# Refining a two-helix minibinder against the acetylesterase RhgT

The target was the rhamnogalacturonan acetylesterase RhgT from Bacillota, possibly represented by just one domain, and the binder was a 66-residue miniprotein. All structures and effects on binding described here came from computational prediction, not from laboratory measurement.

Target sequence: MNIYLAGDSIVQNYTEEEFIAGWGQFLPRFFKSDVNVFNYAKGGRSSRLFINEGRFEEIDRHIQSGDYLFIEFCHNDDDSKDYKSMFNRQTPLGVPDESGRFPVIAGVKMLKNYIPPEYIEDLNNDDSITDKQAVLNSVLAINQSYPYDTYYPYSKDASMGSYKWFIKQFIDMARKHDAVPVLVTAPARTFFNDDGTIMDAPGCHGGNNFSYIRAMRQIGEETGTPVLDLFSYSVELFEKIGHDNIHRYTSIKKGINKGKWPDDFLKELAKPETVSENTHFNKDGAMLITEGLVELILKSKNPQLCELQSSLLHNVL

Starting binder: MSLLEEVIILNLDVYVKFRKVGRKLLKIGSPEAKKALFELAEIYKEVNKEFSELIEEVKEIIKKSK

The predicted pose of the binder on its target:
Amino acid sequence: MNIYLAGDSIVQNYTEEEFIAGWGQFLPRFFKSDVNVFNYAKGGRSSRLFINEGRFEEIDRHIQSGDYLFIEFCHNDDDSKDYKSMFNRQTPLGVPDESGRFPVIAGVKMLKNYIPPEYIEDLNNDDSITDKQAVLNSVLAINQSYPYDTYYPYSKDASMGSYKWFIKQFIDMARKHDAVPVLVTAPARTFFNDDGTIMDAPGCHGGNNFSYIRAMRQIGEETGTPVLDLFSYSVELFEKIGHDNIHRYTSIKKGINKGKWPDDFLKELAKPETVSENTHFNKDGAMLITEGLVELILKSKNPQLCELQSSLLHNVL
Amino acid sequence: MSLLEEVIILNLDVYVKFRKVGRKLLKIGSPEAKKALFELAEIYKEVNKEFSELIEEVKEIIKKSK
Repeated sequence: MNIYLAGDSIVQNYTEEEFIAGWGQFLPRFFKSDVNVFNYAKGGRSSRLFINEGRFEEIDRHIQSGDYLFIEFCHNDDDSKDYKSMFNRQTPLGVPDESGRFPVIAGVKMLKNYIPPEYIEDLNNDDSITDKQAVLNSVLAINQSYPYDTYYPYSKDASMGSYKWFIKQFIDMARKHDAVPVLVTAPARTFFNDDGTIMDAPGCHGGNNFSYIRAMRQIGEETGTPVLDLFSYSVELFEKIGHDNIHRYTSIKKGINKGKWPDDFLKELAKPETVSENTHFNKDGAMLITEGLVELILKSKNPQLCELQSSLLHNVL
Repeated sequence: MSLLEEVIILNLDVYVKFRKVGRKLLKIGSPEAKKALFELAEIYKEVNKEFSELIEEVKEIIKKSK
């Protein structure tokens, strides 16, 4: 049995020398020695970018009957990012129906190197960007890095593909091989409300009652795909740890890792952010999240997970 | 967790505590609170300098122990 991981920086393998860690790097420790974990996760990837850059195709070439595909995307699919992120990462939810269900809208393939006119118009109209040519050059370099024709790289709405449709591509790919797709809701970003609860907003789980998390649960239900609700597990865990202590489990900003701490303390107090990361984990945090994921696997009653459960080591709890 | 990572976490604990006190003073906003806030900022500046030096020393210790 092989386990394939499709995901982002939350899942990625990191070195022992790096302060950051992903839950995917610790996952193999919980399985029997005949289980192989192939981690294709990479920082900064959305579901669409993971497909467009060819990582999806690498899994598609190797995954076999009886294998598992774990699928975790959220934080880079969210549409609150800067212009660069909106160009190559964003996967809009679309407008939900009256029951709150987000649409499944097919992506549209374009020739590689295509830059949408609406991106150029938005870039030119953004007075906050002083070097528009540098931004455009960065976008051209990204397009040149793609190996083949790609899904439409920029949209303010889901008309050119929705989040649920891009997640469904991973589900369909696993099932094409008689492998088992498994949806993993992303661990919460550690932004806290004043009352100590985990924050929800555009750029932070989607807003509108954690809309990106709800969308993943919906496509799991609609396709009969197992969902391991690591988001809900992490919310309980992080609220118990609390805002004052969460930094002990998160990564820190890159400059801080190198000993370049902020020296203008008064300026830093004006910012809502701290020196700690609000998205990424250190080794201790990533291990807690991995243990949470394993607990969800052990406790699942979904029959599609029976062989996965049997492949866990005896004393994982 | 490595020695370097433990020292970085220690400095982060200190920063978080300074920030918590500083944000409370900022919210009060009185002249006395602002004065105390400037005093806190000067103390932090010295603490941050010492930790930055310690982190560099620990990096050299690790490098030489390999």

## How the starting design sat

Helix 1 of the binder made most of the modelled contacts. Its Glu5, Ile8 and Ile9 lay against the target's Phe19, with Glu5 also forming a salt bridge to the target's Lys283. Further along, binder residues 11 to 16 met the target's His247, Arg248, Trp261 and Val275, while binder Arg19 and Arg23 hydrogen-bonded to the target's backbone between Glu268 and Lys271. Helix 2 covered the target's Phe265 and Leu266, and its Asn48 hydrogen-bonded to the backbone of the target's Pro262.

Each variant was built from, and compared with, the best design up to that point, called the parent.

## Around the target's Phe265 and Leu269

For leucine in place of Arg19 together with isoleucine in place of Ala41, the model predicted impaired binding. In the parent, binder Arg19 had hydrogen-bonded to the backbone of the target's Glu268 and Lys271, and binder Ala41 had rested on the target's Phe265 and Leu266. Leucine cannot make those side-chain bonds, and isoleucine needs more room than alanine. The variant could not be placed reliably on the target, however, and neither replacement could be blamed individually. The parent was kept.

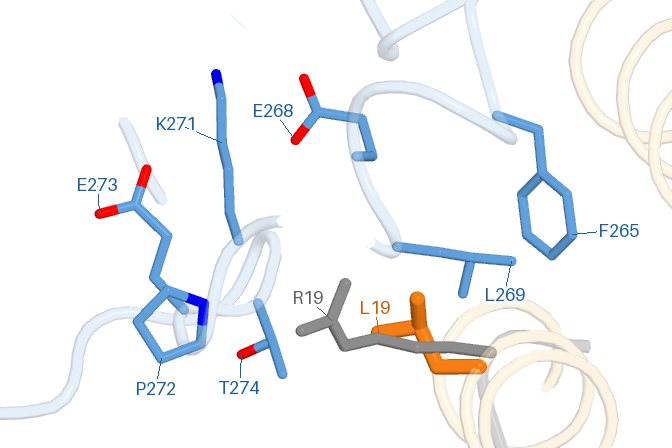
Leucine in place of Arg19, laid onto the parent's pose near the target's Glu268, Leu269 and Lys271, with the old side chain gray, the new one orange and target residues blue. These views use one predicted model apiece and draw its polar contacts as dashes; some don't hold up in repeat predictions, and the text doesn't count them.

In this binder, leucine in place of Gly22 reduced predicted binding. The glycine had only grazed the target's Leu269. A leucine might have been expected to extend that contact, but the model found no dependable arrangement for the complex, perhaps because there was too little room for the side chain. Gly22 stayed.

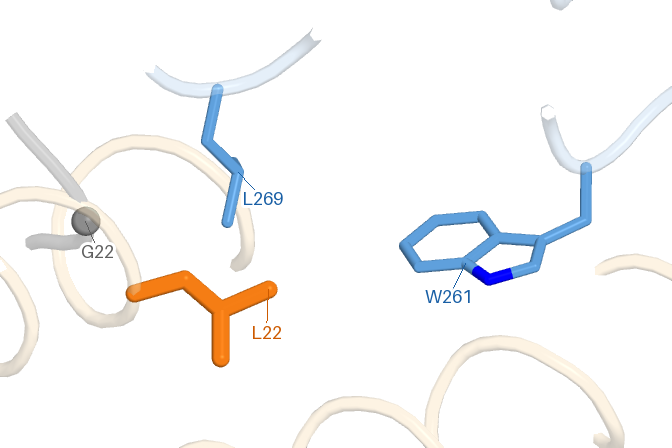
Leucine in place of Gly22, with the target's Trp261 and Leu269.

Next came histidine in place of Phe18, and predicted binding worsened. The binder's phenylalanine had lain against the target's Phe265, whereas the variant's position on the target was uncertain. Histidine is smaller and more polar, so it was probably a poorer partner for that hydrophobic ring. The replacement was dropped.

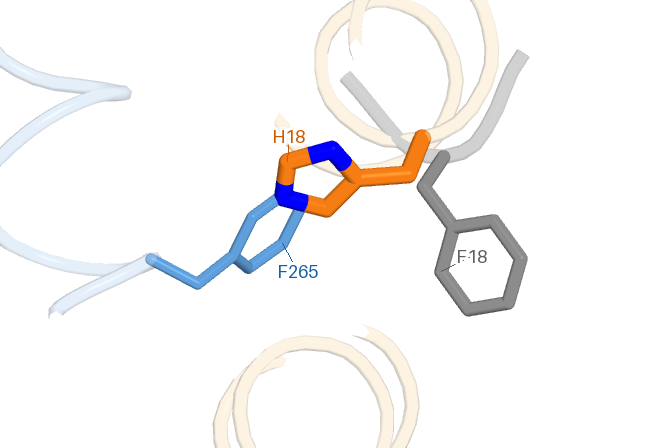
Histidine in place of Phe18, laid onto the parent's pose beside the target's Phe265.

## Along the target's His247, Trp261 and Phe19

As far as modelled binding went, leucine in place of Val16 was beneficial. Valine had touched the target's His247, and the longer leucine kept that contact while also reaching the target's Glu273. Elsewhere, binder Tyr15 gained a contact with the target's Pro262 and binder Met1 with the target's Asn282, although a few other contacts lapsed and binder Lys17 came near the like-charged Arg248 of the target. Leucine's extra reach, and its better fit to a helical backbone, may have outweighed those costs. This variant became the parent.

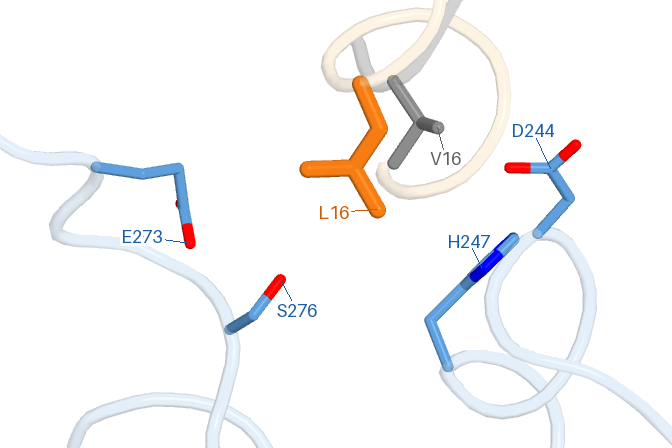
Leucine in place of Val16, with the target's Asp244, His247, Glu273 and Ser276.

The model's verdict on aspartate in place of Asn11, valine in place of Leu16 and lysine in place of Glu42 was impaired binding. Binder Asn11 had rested on the target's Trp261, while Glu42 had no consistent partner. The variant, which had no well-defined binding position, undid the preceding gain and put a negative charge where an aromatic ring had been the neighbour. Either could have contributed, and the parent was kept.

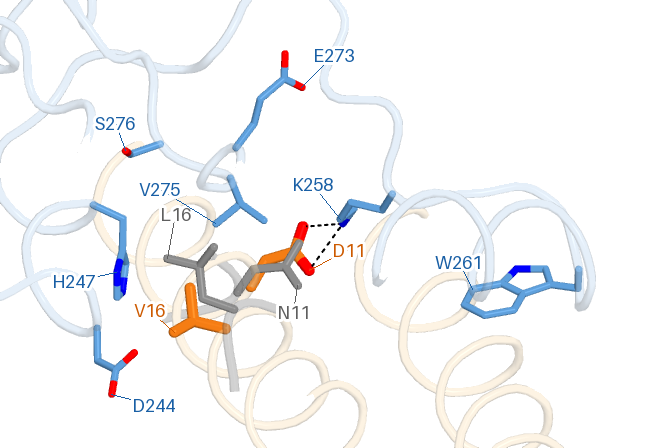
Valine in place of Leu16 and aspartate in place of Asn11, with target residues including His247, Trp261 and Glu273.

Together, tryptophan in place of Ile9, leucine in place of Asn11 and isoleucine in place of Leu37 sharply reduced predicted binding. The original residues had touched the target's Phe19, Trp261 and Leu266, respectively, and the variant could not be docked with confidence. The bulky tryptophan may have crowded its site, but its effect could not be separated from the others. The combination was discarded.

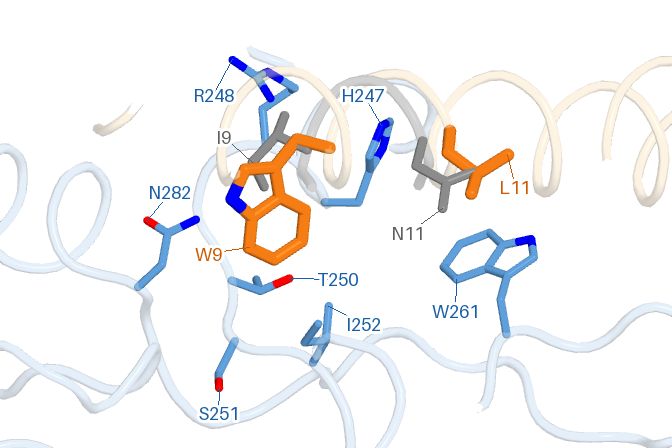
Tryptophan in place of Ile9 and leucine in place of Asn11, with target residues including His247, Arg248, Ile252 and Trp261.

With arginine in place of Asn11, predicted binding improved. Both side chains lay against the target's Trp261, but arginine offers a longer hydrocarbon stem and a flat, positive tip that can interact favorably with an aromatic ring. That chemistry was a plausible source of the gain. Binder Tyr44 also picked up contacts with the target's Pro262 and Asp263, while binder Leu12 lost touch with Trp261. Arg11 was carried forward.

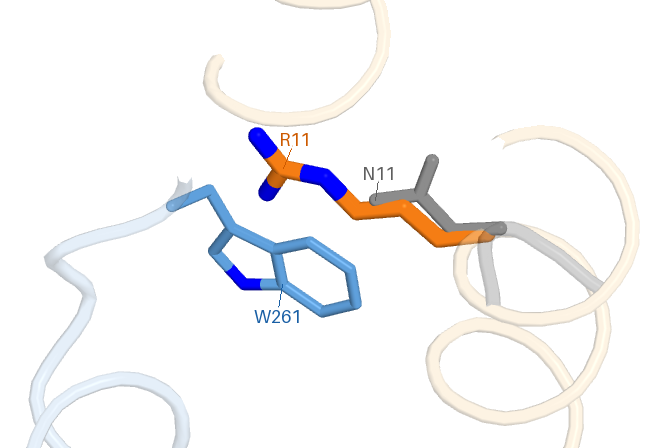
Arginine in place of Asn11, beside the target's Trp261.

For predicted binding, the combination of aspartate in place of Glu5, methionine in place of Ile9 and phenylalanine in place of Tyr44 was beneficial. Binder Asp5 kept the contact with the target's Phe19 and the salt bridge to its Lys283, and binder Met9 touched the target's Phe19 and Arg248 as isoleucine had. Lacking a hydroxyl, binder Phe44 gave up a hydrogen bond to the backbone of the target's Pro262 but stayed against Asp263 and Phe265. Binder Tyr15 and Leu16 exchanged contacts with the target's Glu273 for ones with Thr274, and Tyr15 also reached Trp261. No single replacement clearly explained the gain, and all three entered the parent.

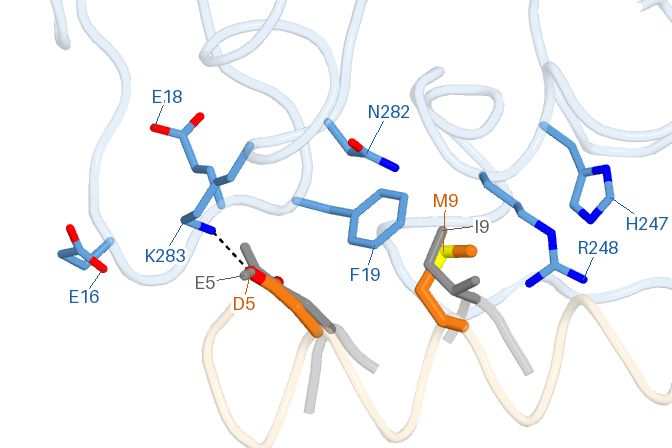
Aspartate in place of Glu5 and methionine in place of Ile9, with target residues including Phe19, Arg248 and Lys283.

## The target's stretch from Trp261 to Val275

For aspartate in place of Phe44, the model predicted severely impaired binding. The binder's ring had covered the target's Asp263 and Phe265, and without it no reliable complex emerged. Aspartate probably failed on two fronts, offering little hydrophobic surface to Phe265 and bringing a negative charge close to Asp263. Phe44 was retained.

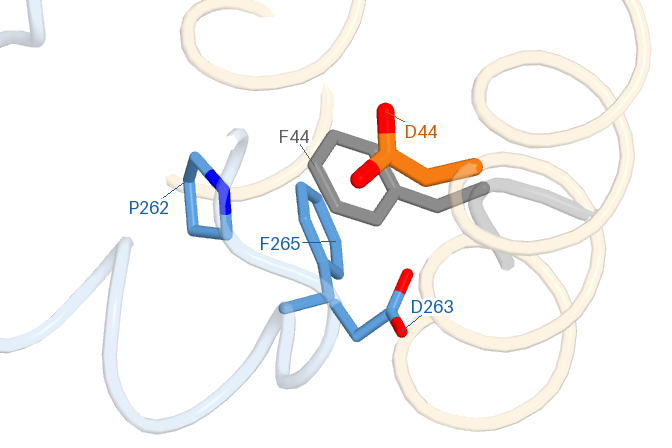
Aspartate in place of Phe44, laid onto the parent's pose near the target's Pro262, Asp263 and Phe265.

Histidine in place of Tyr15 lowered the binder's predicted affinity. The tyrosine had touched the target's Trp261, Glu268, Thr274 and Val275, hydrogen-bonding to Glu268 and to the backbone of Val275. Histidine still met Trp261 and Val275 and added Pro262, but it made neither hydrogen bond, presumably because it was too short. Binder Arg19 also lost its bonds to the backbone of the target's Pro272 and Glu273. The parent kept its tyrosine.

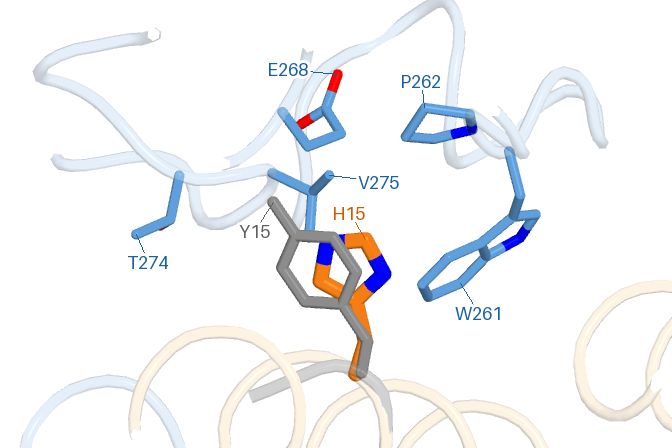
Histidine in place of Tyr15, with the target's Trp261, Pro262, Glu268, Thr274 and Val275.

When isoleucine was put in place of both Arg19 and Arg23, predicted binding worsened greatly. In the parent, binder Arg19 had hydrogen-bonded to the target's backbone at Glu268 and from Lys271 to Glu273, and binder Arg23 to the backbone of Lys271. Removing both left no arginine to hold that loop, which may explain why the model could not settle on a binding position. The variant was set aside.

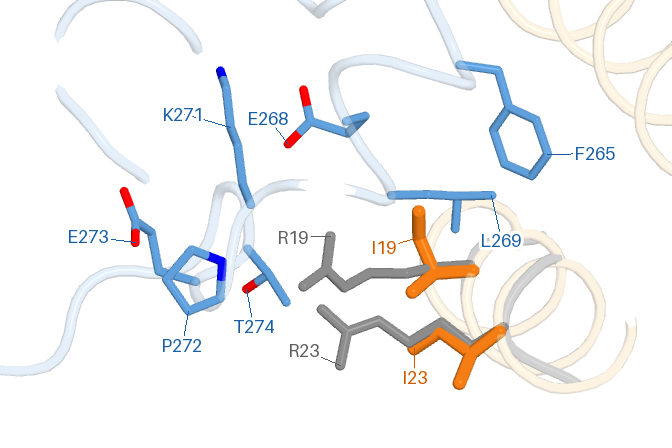
Isoleucine in place of both Arg19 and Arg23, laid onto the parent's pose near target residues including Glu268, Leu269, Lys271 and Pro272.

In terms of computed binding, isoleucine in place of Arg19 with isoleucine in place of Leu37 was beneficial. Binder Ile19 traded the backbone hydrogen bonds for contacts with the target's Phe265 and Glu268. Binder Ile37 stayed on Phe265 but no longer reached Leu266, and binder Leu12 gained contacts with the target's Ile252 and Trp261. Hydrophobic contact could apparently stand in for Arg19's bonds here, although the credit could not be divided between the replacements. The contrast with the preceding variant suggested that keeping Arg23 mattered, with the caveat that position 37 differed too. Both isoleucines were carried forward.

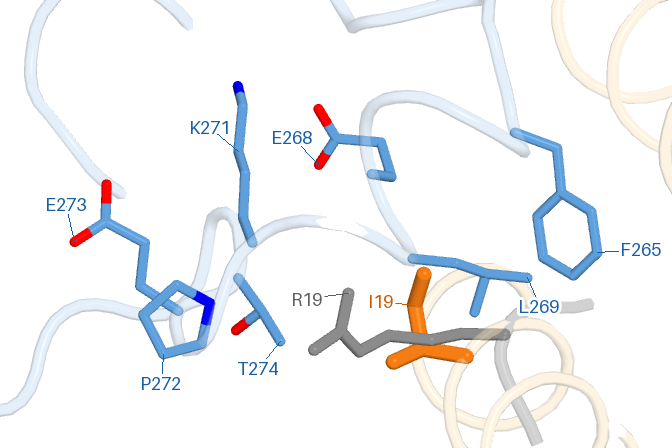
Isoleucine in place of Arg19, with target residues including Phe265, Glu268 and Leu269.

## Helix 2 and the flanks of the interface

With lysine in place of Glu46, the model gave essentially unaltered binding. Neither side chain made a lasting contact with the target, which was probably why reversing the charge mattered so little. The parent was unchanged.

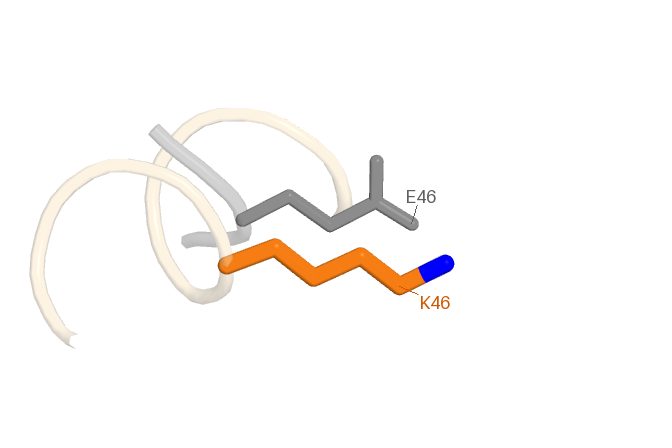
Lysine in place of Glu46, with no target residue close enough to be drawn.

Lysine in place of Asn48 reduced predicted binding drastically. The binder's asparagine had hydrogen-bonded to the backbone of the target's Pro262, and the variant could not be positioned reliably. Lysine can also donate a hydrogen bond, but it is longer, more flexible and charged, and it probably could not reproduce the short amide's geometry. Asn48 stayed.

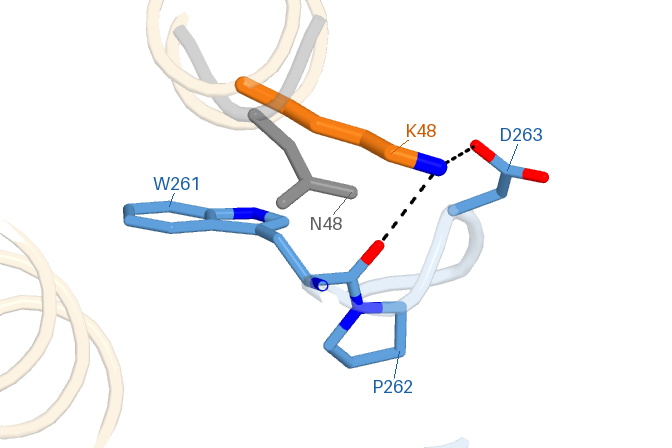
Lysine in place of Asn48, with the target's Trp261, Pro262 and Asp263.

Tyrosine in place of Ile8 was paired with alanine in place of Lys45, and predicted binding became far worse. Binder Ile8 had sat against the target's Phe19, while binder Lys45 had only brushed the target's Asp263. No trustworthy complex resulted. The large ring may have fitted poorly, or the loss of a positive charge near Asp263 may have mattered. Neither replacement was kept.

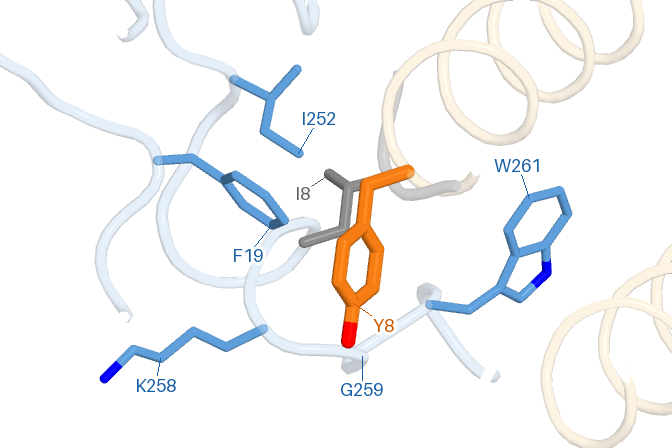
Tyrosine in place of Ile8, with target residues including Phe19, Ile252 and Trp261.

Valine in place of Ile37 was about neutral for predicted binding. The smaller branched side chain still touched the target's Phe265, and binder Ile19 gained a contact with the target's Leu269. Isoleucine's extra carbon seemed to add little, but with no clear improvement the parent was retained.

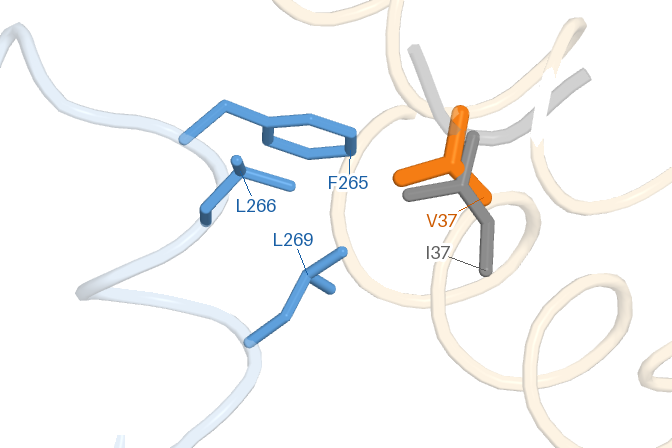
Valine in place of Ile37, with the target's Phe265, Leu266 and Leu269.

## The resulting design

The best design carried Asp5, Met9, Arg11, Leu16, Ile19, Ile37 and Phe44. It was predicted to bind far better than the starting design, and its interface was modelled with confidence.

Final binder: MSLLDEVIMLRLDVYLKFIKVGRKLLKIGSPEAKKAIFELAEIFKEVNKEFSELIEEVKEIIKKSK

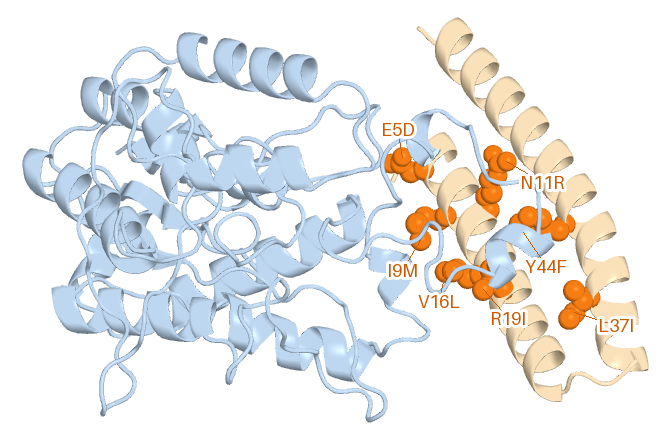
The whole final complex, with the target pale blue, the binder pale orange and the side chains that differ from the start as orange spheres.

## What this target wants from a binder

The predictions favored a hydrophobic cover for the target's Phe265, supplied by binder Phe18, Ile19, Ile37, Leu40, Ala41 and Phe44. Position 44 suited an aromatic ring, and position 37 accepted isoleucine or valine. Along helix 1, they favored arginine at 11 against the target's Trp261, leucine at 16 against His247, and tyrosine at 15 to reach Glu268 and Val275. The target's Phe19 was met by binder Ile8 and Met9.

Polar contacts framed these patches. Binder Asn48 and Arg23 bonded to the target's backbone and appeared worth preserving. Acidic residues at binder positions 5 and 13 paired with the target's Lys283 and Arg248, though the need for those charges was never tested.

The predictions argued against histidine at binder positions 15 or 18, leucine at 22, aspartate at 44, lysine at 48, and removing the arginines at 19 and 23 together. Large aromatic residues at 8 or 9 and isoleucine at 41 were also suspect, but were tried only alongside other replacements.